# Nanobody substitutions against an archaeal DUF3006 protein

The target was a DUF3006 domain-containing protein from Nanoarchaeota.

Target sequence: MYEGFLHLNEGLIYGVIREIKKDRILVEAGGERKYYDLEAIPMGISEGDYVRLFVRDGKVFFIEKLSREEYEEFRRILEDLIKLK

Starting nanobody, numbered sequentially along the chain: QVQLVETGGGLVQPGGSLKLSCAASGSILRILFGGWYRQAPGKQRELVATMFGSIPRNSEDSVKGRFTISRDNAKNTVYLQMNSLKPEDTAVYYCNADILSLELRSYWGQGTQVTVSS

Backbone model:
Amino acid sequence: MYEGFLHLNEGLIYGVIREIKKDRILVEAGGERKYYDLEAIPMGISEGDYVRLFVRDGKVFFIEKLSREEYEEFRRILEDLIKLK
Amino acid sequence: QVQLVETGGGLVQPGGSLKLSCAASGSILRILFGGWYRQAPGKQRELVATMFGSIPRNSEDSVKGRFTISRDNAKNTVYLQMNSLKPEDTAVYYCNADILSLELRSYWGQGTQVTVSS
């Protein structure tokens, strides 16, 4: 679990889109789900997509789709960094 | 106190080449993501190329095959090699990086101007 490296309320978030509504999205990151306000969704974003996004005050400023391979690379890097020895 | 500094922009003739650099300074454990974006006057910022870990990806069409992203982990620097430049490549180029230090945060550079003009 990479709890210390994720900012679920603001800042940079890597996650999975679980729900898309007209004015908000549900993003799952670090085992938690949160709604974020969104005024405009870039074309090509769908439920189930892996994303990196920037949020401030609960609002999305930037969202970008990642490939599955890219998201898995993120997970692998974080897991390697937080392992205890 | 992580900072990103873009360099390498300038004025170049059509068909020319430029190599942009995005150097991260400060106490850095890992750069997870590096990306180049551009914004031309009156247009929205658009993705040019990204490198996530060791995985490069170009945006499609207008830059495919002409621009190459790379990185040097020892120098904490991400590069964009731009070949066969065209007037429509004229824009301010911005570097974005997701960098782990005490926390994982996203940083943007100030931008570097690229002008392709005959």

All structures and changes in binding described here came from computation, and none was measured.

## Design 1: S106I

S106I, in CDR3, scored about level with the starting design, which remained the baseline. Serine had rested against target L12 and F54, and the larger isoleucine reached F62 as well. Other contacts appeared, but hydrogen bonds from binder Y37 to target E64 and from binder N96 to target R52 disappeared. The gains and losses may have cancelled out.

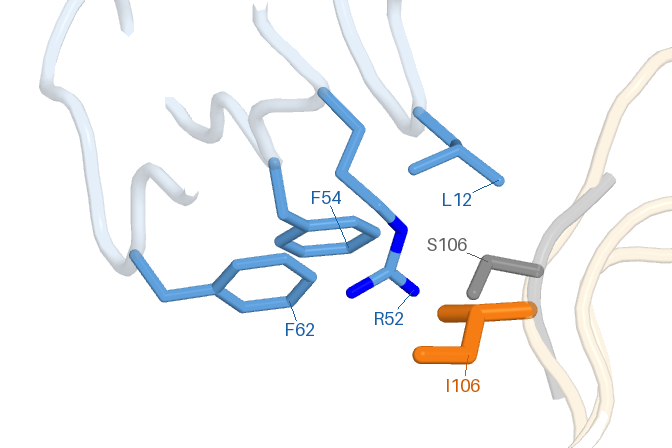
S106I near target L12, R52, F54 and F62, with the old side chain in gray, the new one in orange and target residues in blue. In every panel, a dashed line is a polar contact in that particular model; only those that persist from model to model count as bonds in the text.

## Design 2: I55F

With I55F in CDR2, the nanobody was predicted to bind worse. Isoleucine had lain against E69, E70 and E73 on a target helix, whereas phenylalanine kept only E73. Glutamates have nonpolar stems beneath their charged tips, and the branched isoleucine probably fitted along them better than a flat ring could.

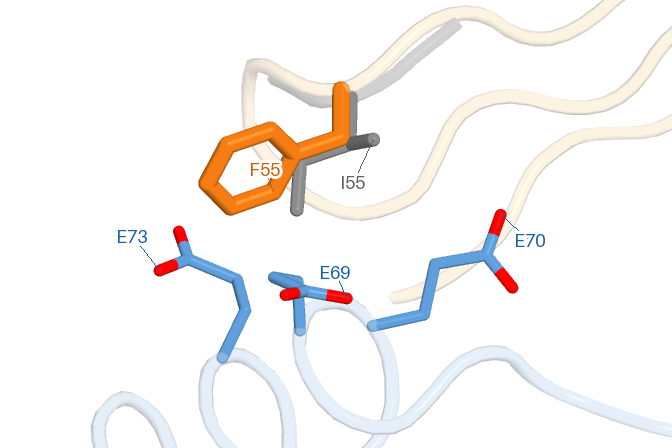
I55F beside target E69, E70 and E73.

## Design 3: N96G

The CDR3 substitution N96G scored far below the baseline. Asparagine had formed a hydrogen bond with R52 on a target strand, while glycine made no lasting contact, and the nanobody shifted position. Design 1 had lost the same bond at no net cost, so the missing side-chain bulk or a more flexible backbone may also have mattered.

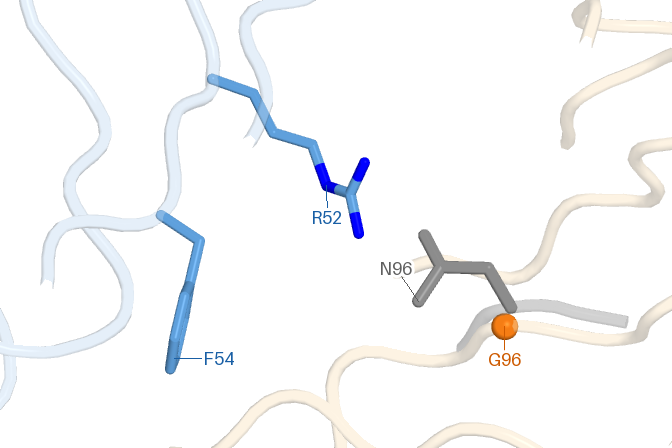
N96G near target R52 and F54.

## Design 4: S106D

S106D was predicted to bind worse than the baseline. Where serine had sat against target L12 and F54, aspartate only grazed them. The hydrogen bonds lost with S106I were lost here too, but this time there was no extra packing at position 106 to compensate. A carboxylate is costly to strip of water and probably suited this greasy patch poorly.

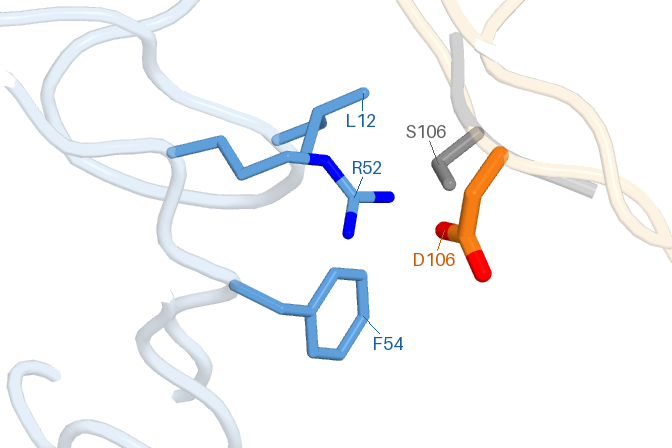
S106D with target L12, R52 and F54.

## Design 5: D98I

D98I, in CDR3, scored far below the baseline. The aspartate had nestled against target L12 and Y14, hydrogen-bonded to Y14 and formed a salt bridge with R52. Isoleucine can supply neither polar interaction, which may be why the variant could not be placed reliably on the target.

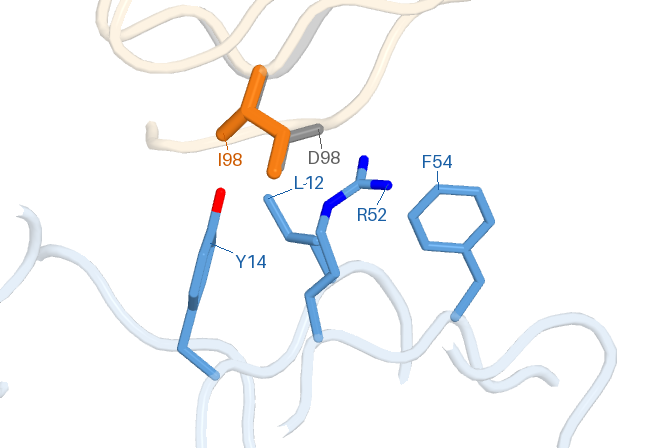
D98I laid onto the earlier design's pose, with target L12, Y14, R52 and F54.

## Design 6: I55P

Predicted binding was far worse with I55P. Proline held none of isoleucine's contacts with target E69, E70 and E73, and the nanobody moved. Its ring offers little reach and constrains the backbone, so it may have reshaped CDR2. Like phenylalanine, it failed to reproduce isoleucine's fit along the helix.

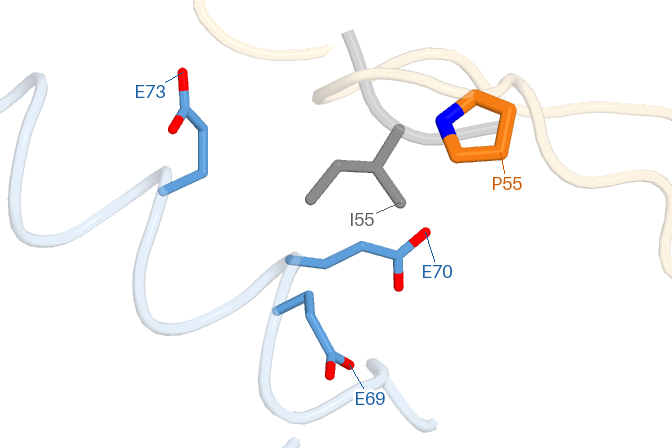
I55P beside target E69, E70 and E73.

## Design 7: L32I

The CDR1 substitution L32I scored above the baseline and was carried forward. Leucine had touched F74, I77 and L78 on the target helix, while isoleucine made steady contact only with I77. Elsewhere, binder R57 settled against target E70. The shorter reach does not readily explain the gain, though branching nearer the backbone might have suited the loop's shape.

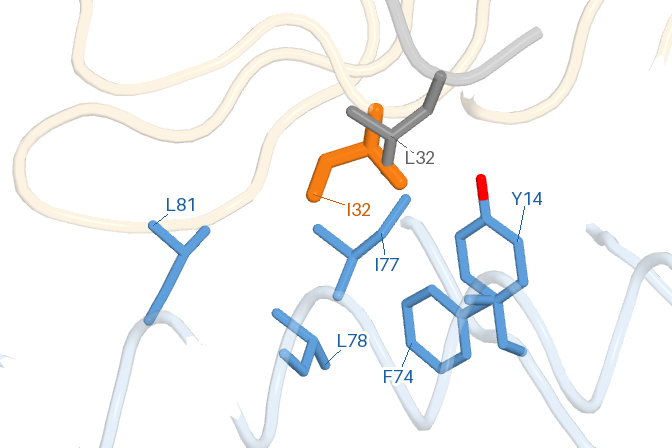
L32I among target Y14, F74, I77, L78 and L81.

## Design 8: D98Y

D98Y was predicted to bind far worse than the new baseline, and its position on the target was uncertain. Tyrosine can form hydrogen bonds, but it is bulky and neutral. It was probably unable to replace aspartate's compact link to target Y14 and its charge pairing with R52.

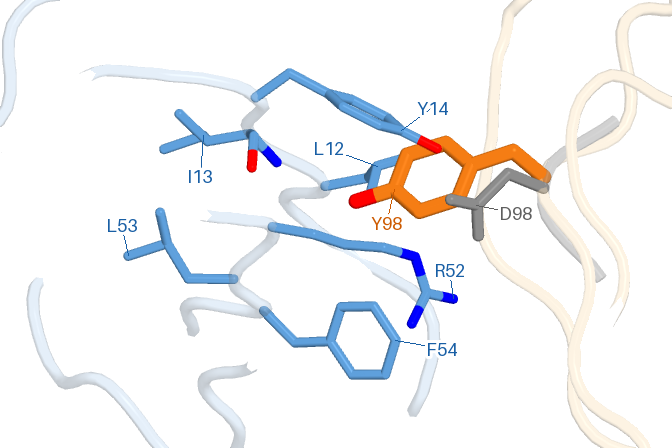
D98Y laid onto the earlier design's pose, near target L12, Y14, R52 and F54.

## Design 9: I55L and L104N

Together, I55L in CDR2 and L104N in CDR3 scored far below the baseline. Leucine at 55 kept target E69 and E70 but let go of E73. At 104, leucine had lain against target L12, Y14 and F74, whereas the polar asparagine only skimmed L12. The nanobody shifted, and its W108 lost target F54. Giving up a hydrophobic contact patch was a plausible cause, but neither substitution was tested alone.

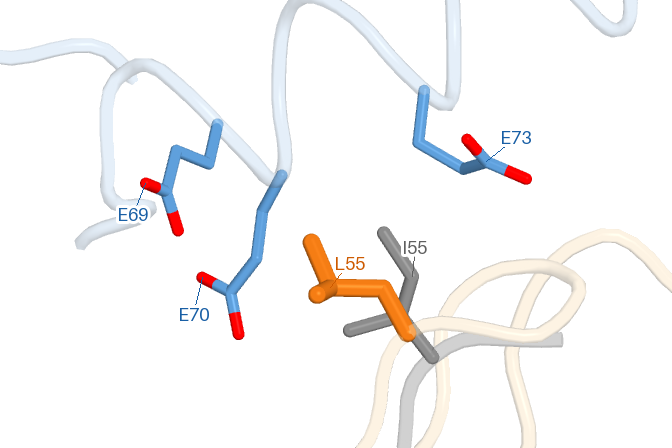
I55L beside target E69, E70 and E73.

## Design 10: D98V

With D98V, the design again scored far below the baseline. Valine is close to aspartate in size, yet it too left the nanobody without a dependable placement. Considered alongside isoleucine and tyrosine, this suggested that the problem was less one of bulk than of losing the carboxylate that engaged target Y14 and R52.

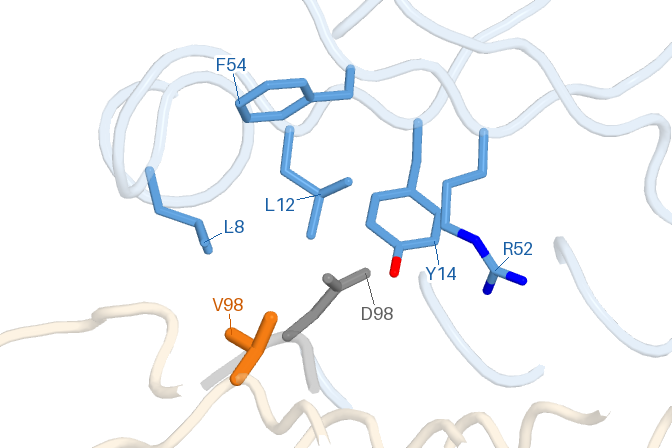
D98V near target L8, L12, Y14, R52 and F54.

## Design 11: N96F

N96F was predicted to bind worse. Phenylalanine traded asparagine's hydrogen bond to target R52 for contact with L12 and F54, and the nanobody moved. Framework residue Y37 abandoned target R52 and E64 for R56 and F61. Both glycine and phenylalanine had now displaced the nanobody, suggesting that a modest polar side chain at 96 helped keep it aligned.

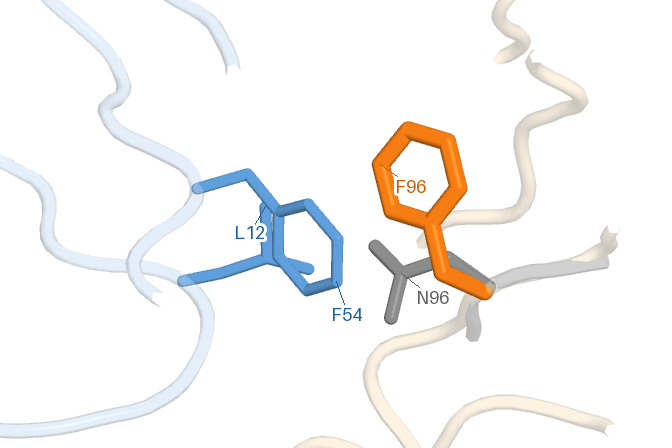
N96F with target L12 and F54, the old binder laid onto the new pose.

## Design 12: G53F

G53F, in CDR2, scored far below the baseline. Glycine had only brushed target E73 and I77, and phenylalanine pressed against both. However, binder R30 lost target L81, and binder R57 no longer lay against E70. The added contact did not pay off, perhaps because the loop needed glycine's small size or backbone freedom to sit close to the helix.

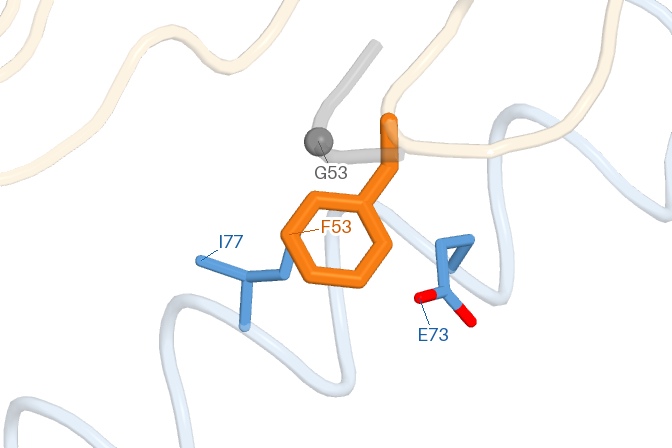
G53F beside target E73 and I77.

## Design 13: L100V and R105E

The CDR3 pair L100V and R105E was predicted to bind better and became the baseline. Leucine at 100 had been touching target L81, and the shorter valine met both L81 and F5. Position 105 stayed on the fringe of target L12 despite its reversed charge, while binder S106 and W108 lost contact with F54. Valine may have fitted its hydrophobic site better, but the gain could not be assigned to either substitution alone.

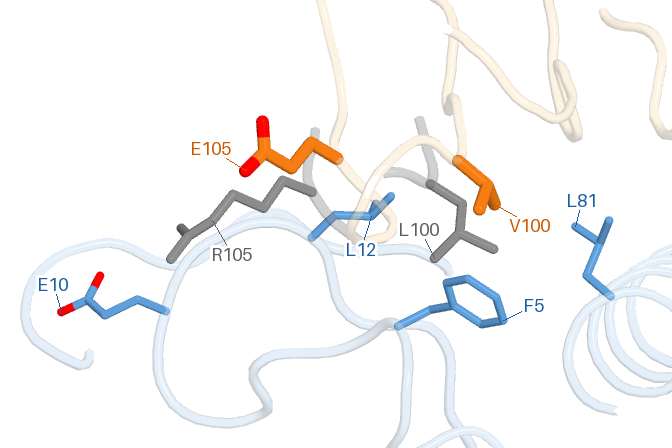
L100V and R105E with target F5, E10, L12 and L81.

## Design 14: R30K and L102F

Combining R30K in CDR1 with L102F in CDR3 left predicted binding about the same, and neither was kept. Lysine retained arginine's contact with target L81 and added I77, plausibly through its long nonpolar stem. Phenylalanine at 102, like leucine before it, hardly met target F5. Both substitutions preserved the general character of the side chain, which may explain the flat result.

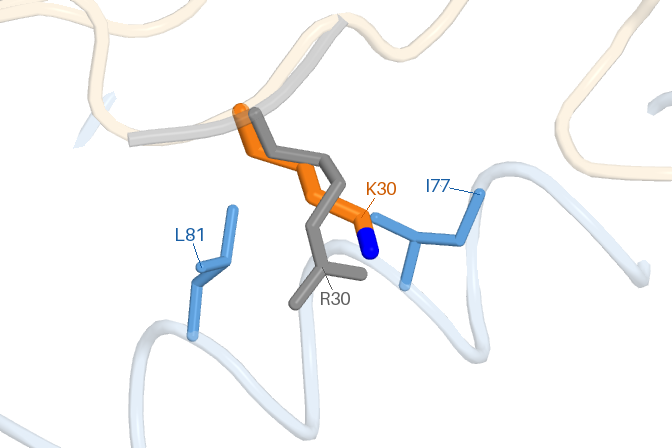
R30K beside target I77 and L81.

## Design 15: R30G and F33R

R30G and F33R, both in CDR1, scored about level with the baseline and were not carried forward. Glycine gave up most of the contact with target L81. Arginine at 33 lay against target R52, as phenylalanine had, and added a salt bridge to E64. That also put two positive charges close together, so repulsion and the lost packing may have offset the new attraction.

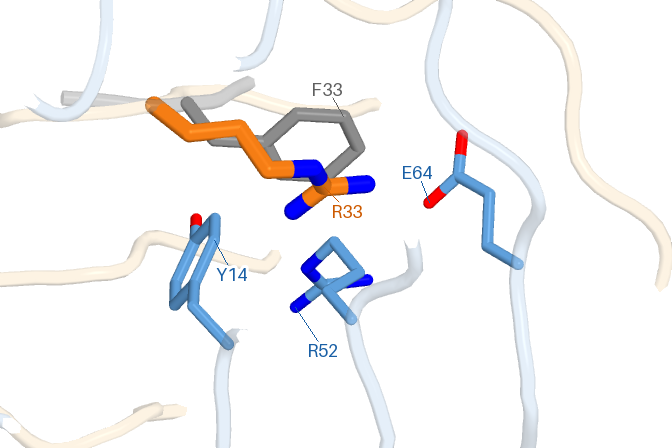
F33R with target Y14, R52 and E64.

## Design 16: L102E

L102E made essentially no difference to predicted binding, so the baseline stood. Leucine and glutamate alike made only glancing contact with target F5, although a backbone hydrogen bond appeared elsewhere, between binder S54 and target E73. Position 102 probably faced mostly solvent, where either a greasy or a charged side chain could be accommodated.

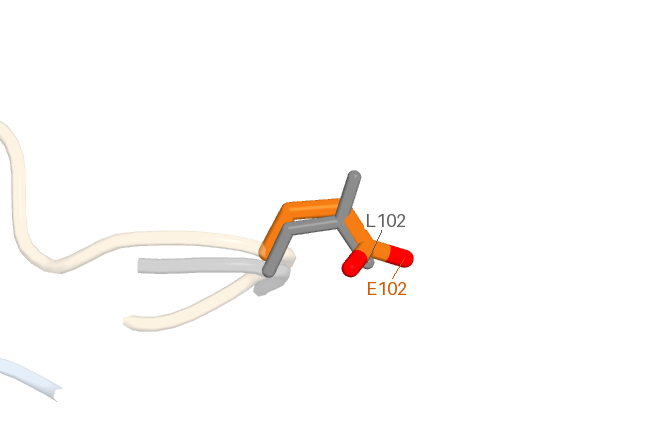
L102E, with no target residue close enough to be drawn.

## Design 17: F52L

F52L, in CDR2, scored above the baseline and was kept. The binder's phenylalanine had touched target Y14, L66, E70 and F74. Leucine let go of Y14, retained the rest and added E73, while nearby binder S54 hydrogen-bonded to E73 through both backbone and side chain. The smaller residue may have let CDR2 settle more snugly on the helix. The backbone bond alone was an unlikely explanation, since it had appeared in designs 15 and 16 without a gain.

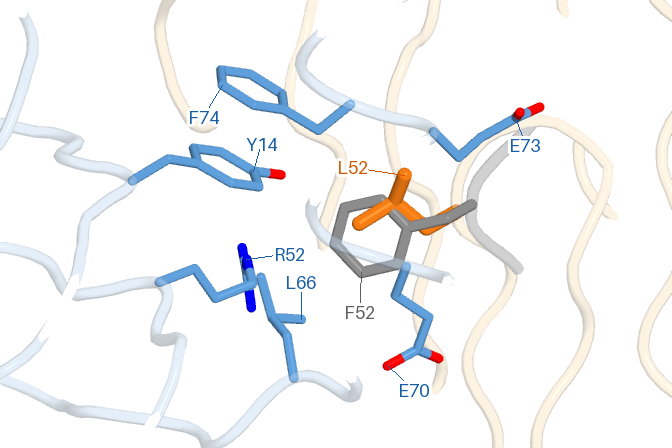
Binder F52L among target Y14, R52, L66, E70, E73 and F74.

## Design 18: G53S and D98E

The combination of G53S in CDR2 and D98E in CDR3 was predicted to bind worse. Serine gained a hydrogen bond to target E73, which glycine had scarcely touched. Glutamate preserved aspartate's interactions with target L12, Y14 and R52. Elsewhere, contacts were reshuffled, and binder R30, I32 and L52 lost target L81, F74 and L66, respectively. Either a side chain at 53 or the longer acid at 98 could have disturbed the fit, and this design did not separate them.

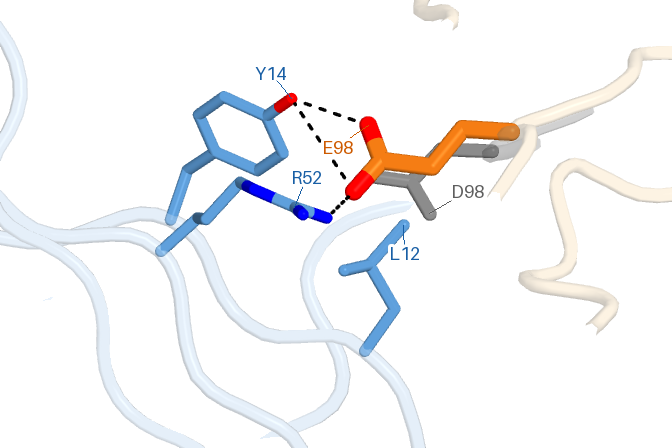
D98E with target L12, Y14 and R52.

## What the predictions favor against this target

The best design overall was design 17, carrying L32I, F52L, L100V and R105E. It was predicted to bind far better than the starting nanobody, and its interface was modelled with confidence.

Final sequence: QVQLVETGGGLVQPGGSLKLSCAASGSILRIIFGGWYRQAPGKQRELVATMLGSIPRNSEDSVKGRFTISRDNAKNTVYLQMNSLKPEDTAVYYCNADIVSLELESYWGQGTQVTVSS

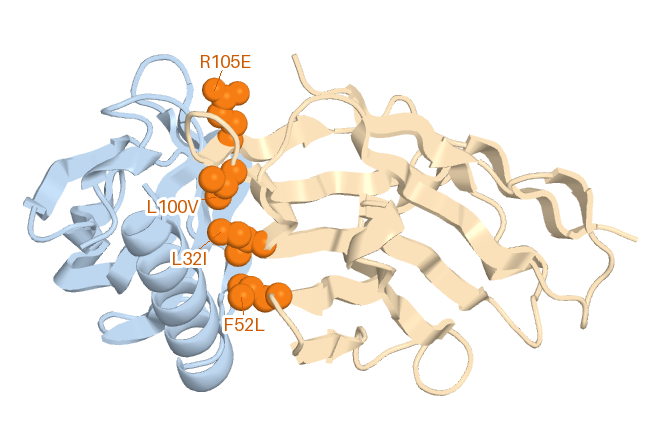
The final complex, with the target in pale blue, the binder in pale orange and side chains that differ from the start as orange spheres.

On the target's strands, the predictions favored a polar anchor. Binder D98 paired with target R52 and hydrogen-bonded to Y14, supported by binder N96 at R52 and Y37 at R52 and E64. Every uncharged replacement tried at 98 scored far lower, and glutamate kept the interactions but appeared only in a lower-scoring pair. Asparagine was preferred at 96 over both glycine and phenylalanine.

Around that anchor, they favored medium-sized aliphatic side chains. Binder I32 met target F74 and I77, V100 met F5 and L81, and L104 lay against F5, L12, Y14 and F74 while bonding backbone to backbone with F5. In CDR2, L52 and I55 covered the helix around target E70 and E73, with binder S54 hydrogen-bonding to E73 and R57 forming a salt bridge to E70. Glycine remained the preferred residue at 53.

The predictions argued against a bulky ring at binder position 53, phenylalanine or proline at 55, and aspartate at 106 beside the target's hydrophobic L12 and F54. A polar residue at 104 was also suspect, though it was tested only in combination. Position 102 was tolerant. Throughout, added contacts were no guarantee of a better prediction, and the substitutions that were kept left the anchor at target R52 and Y14 intact.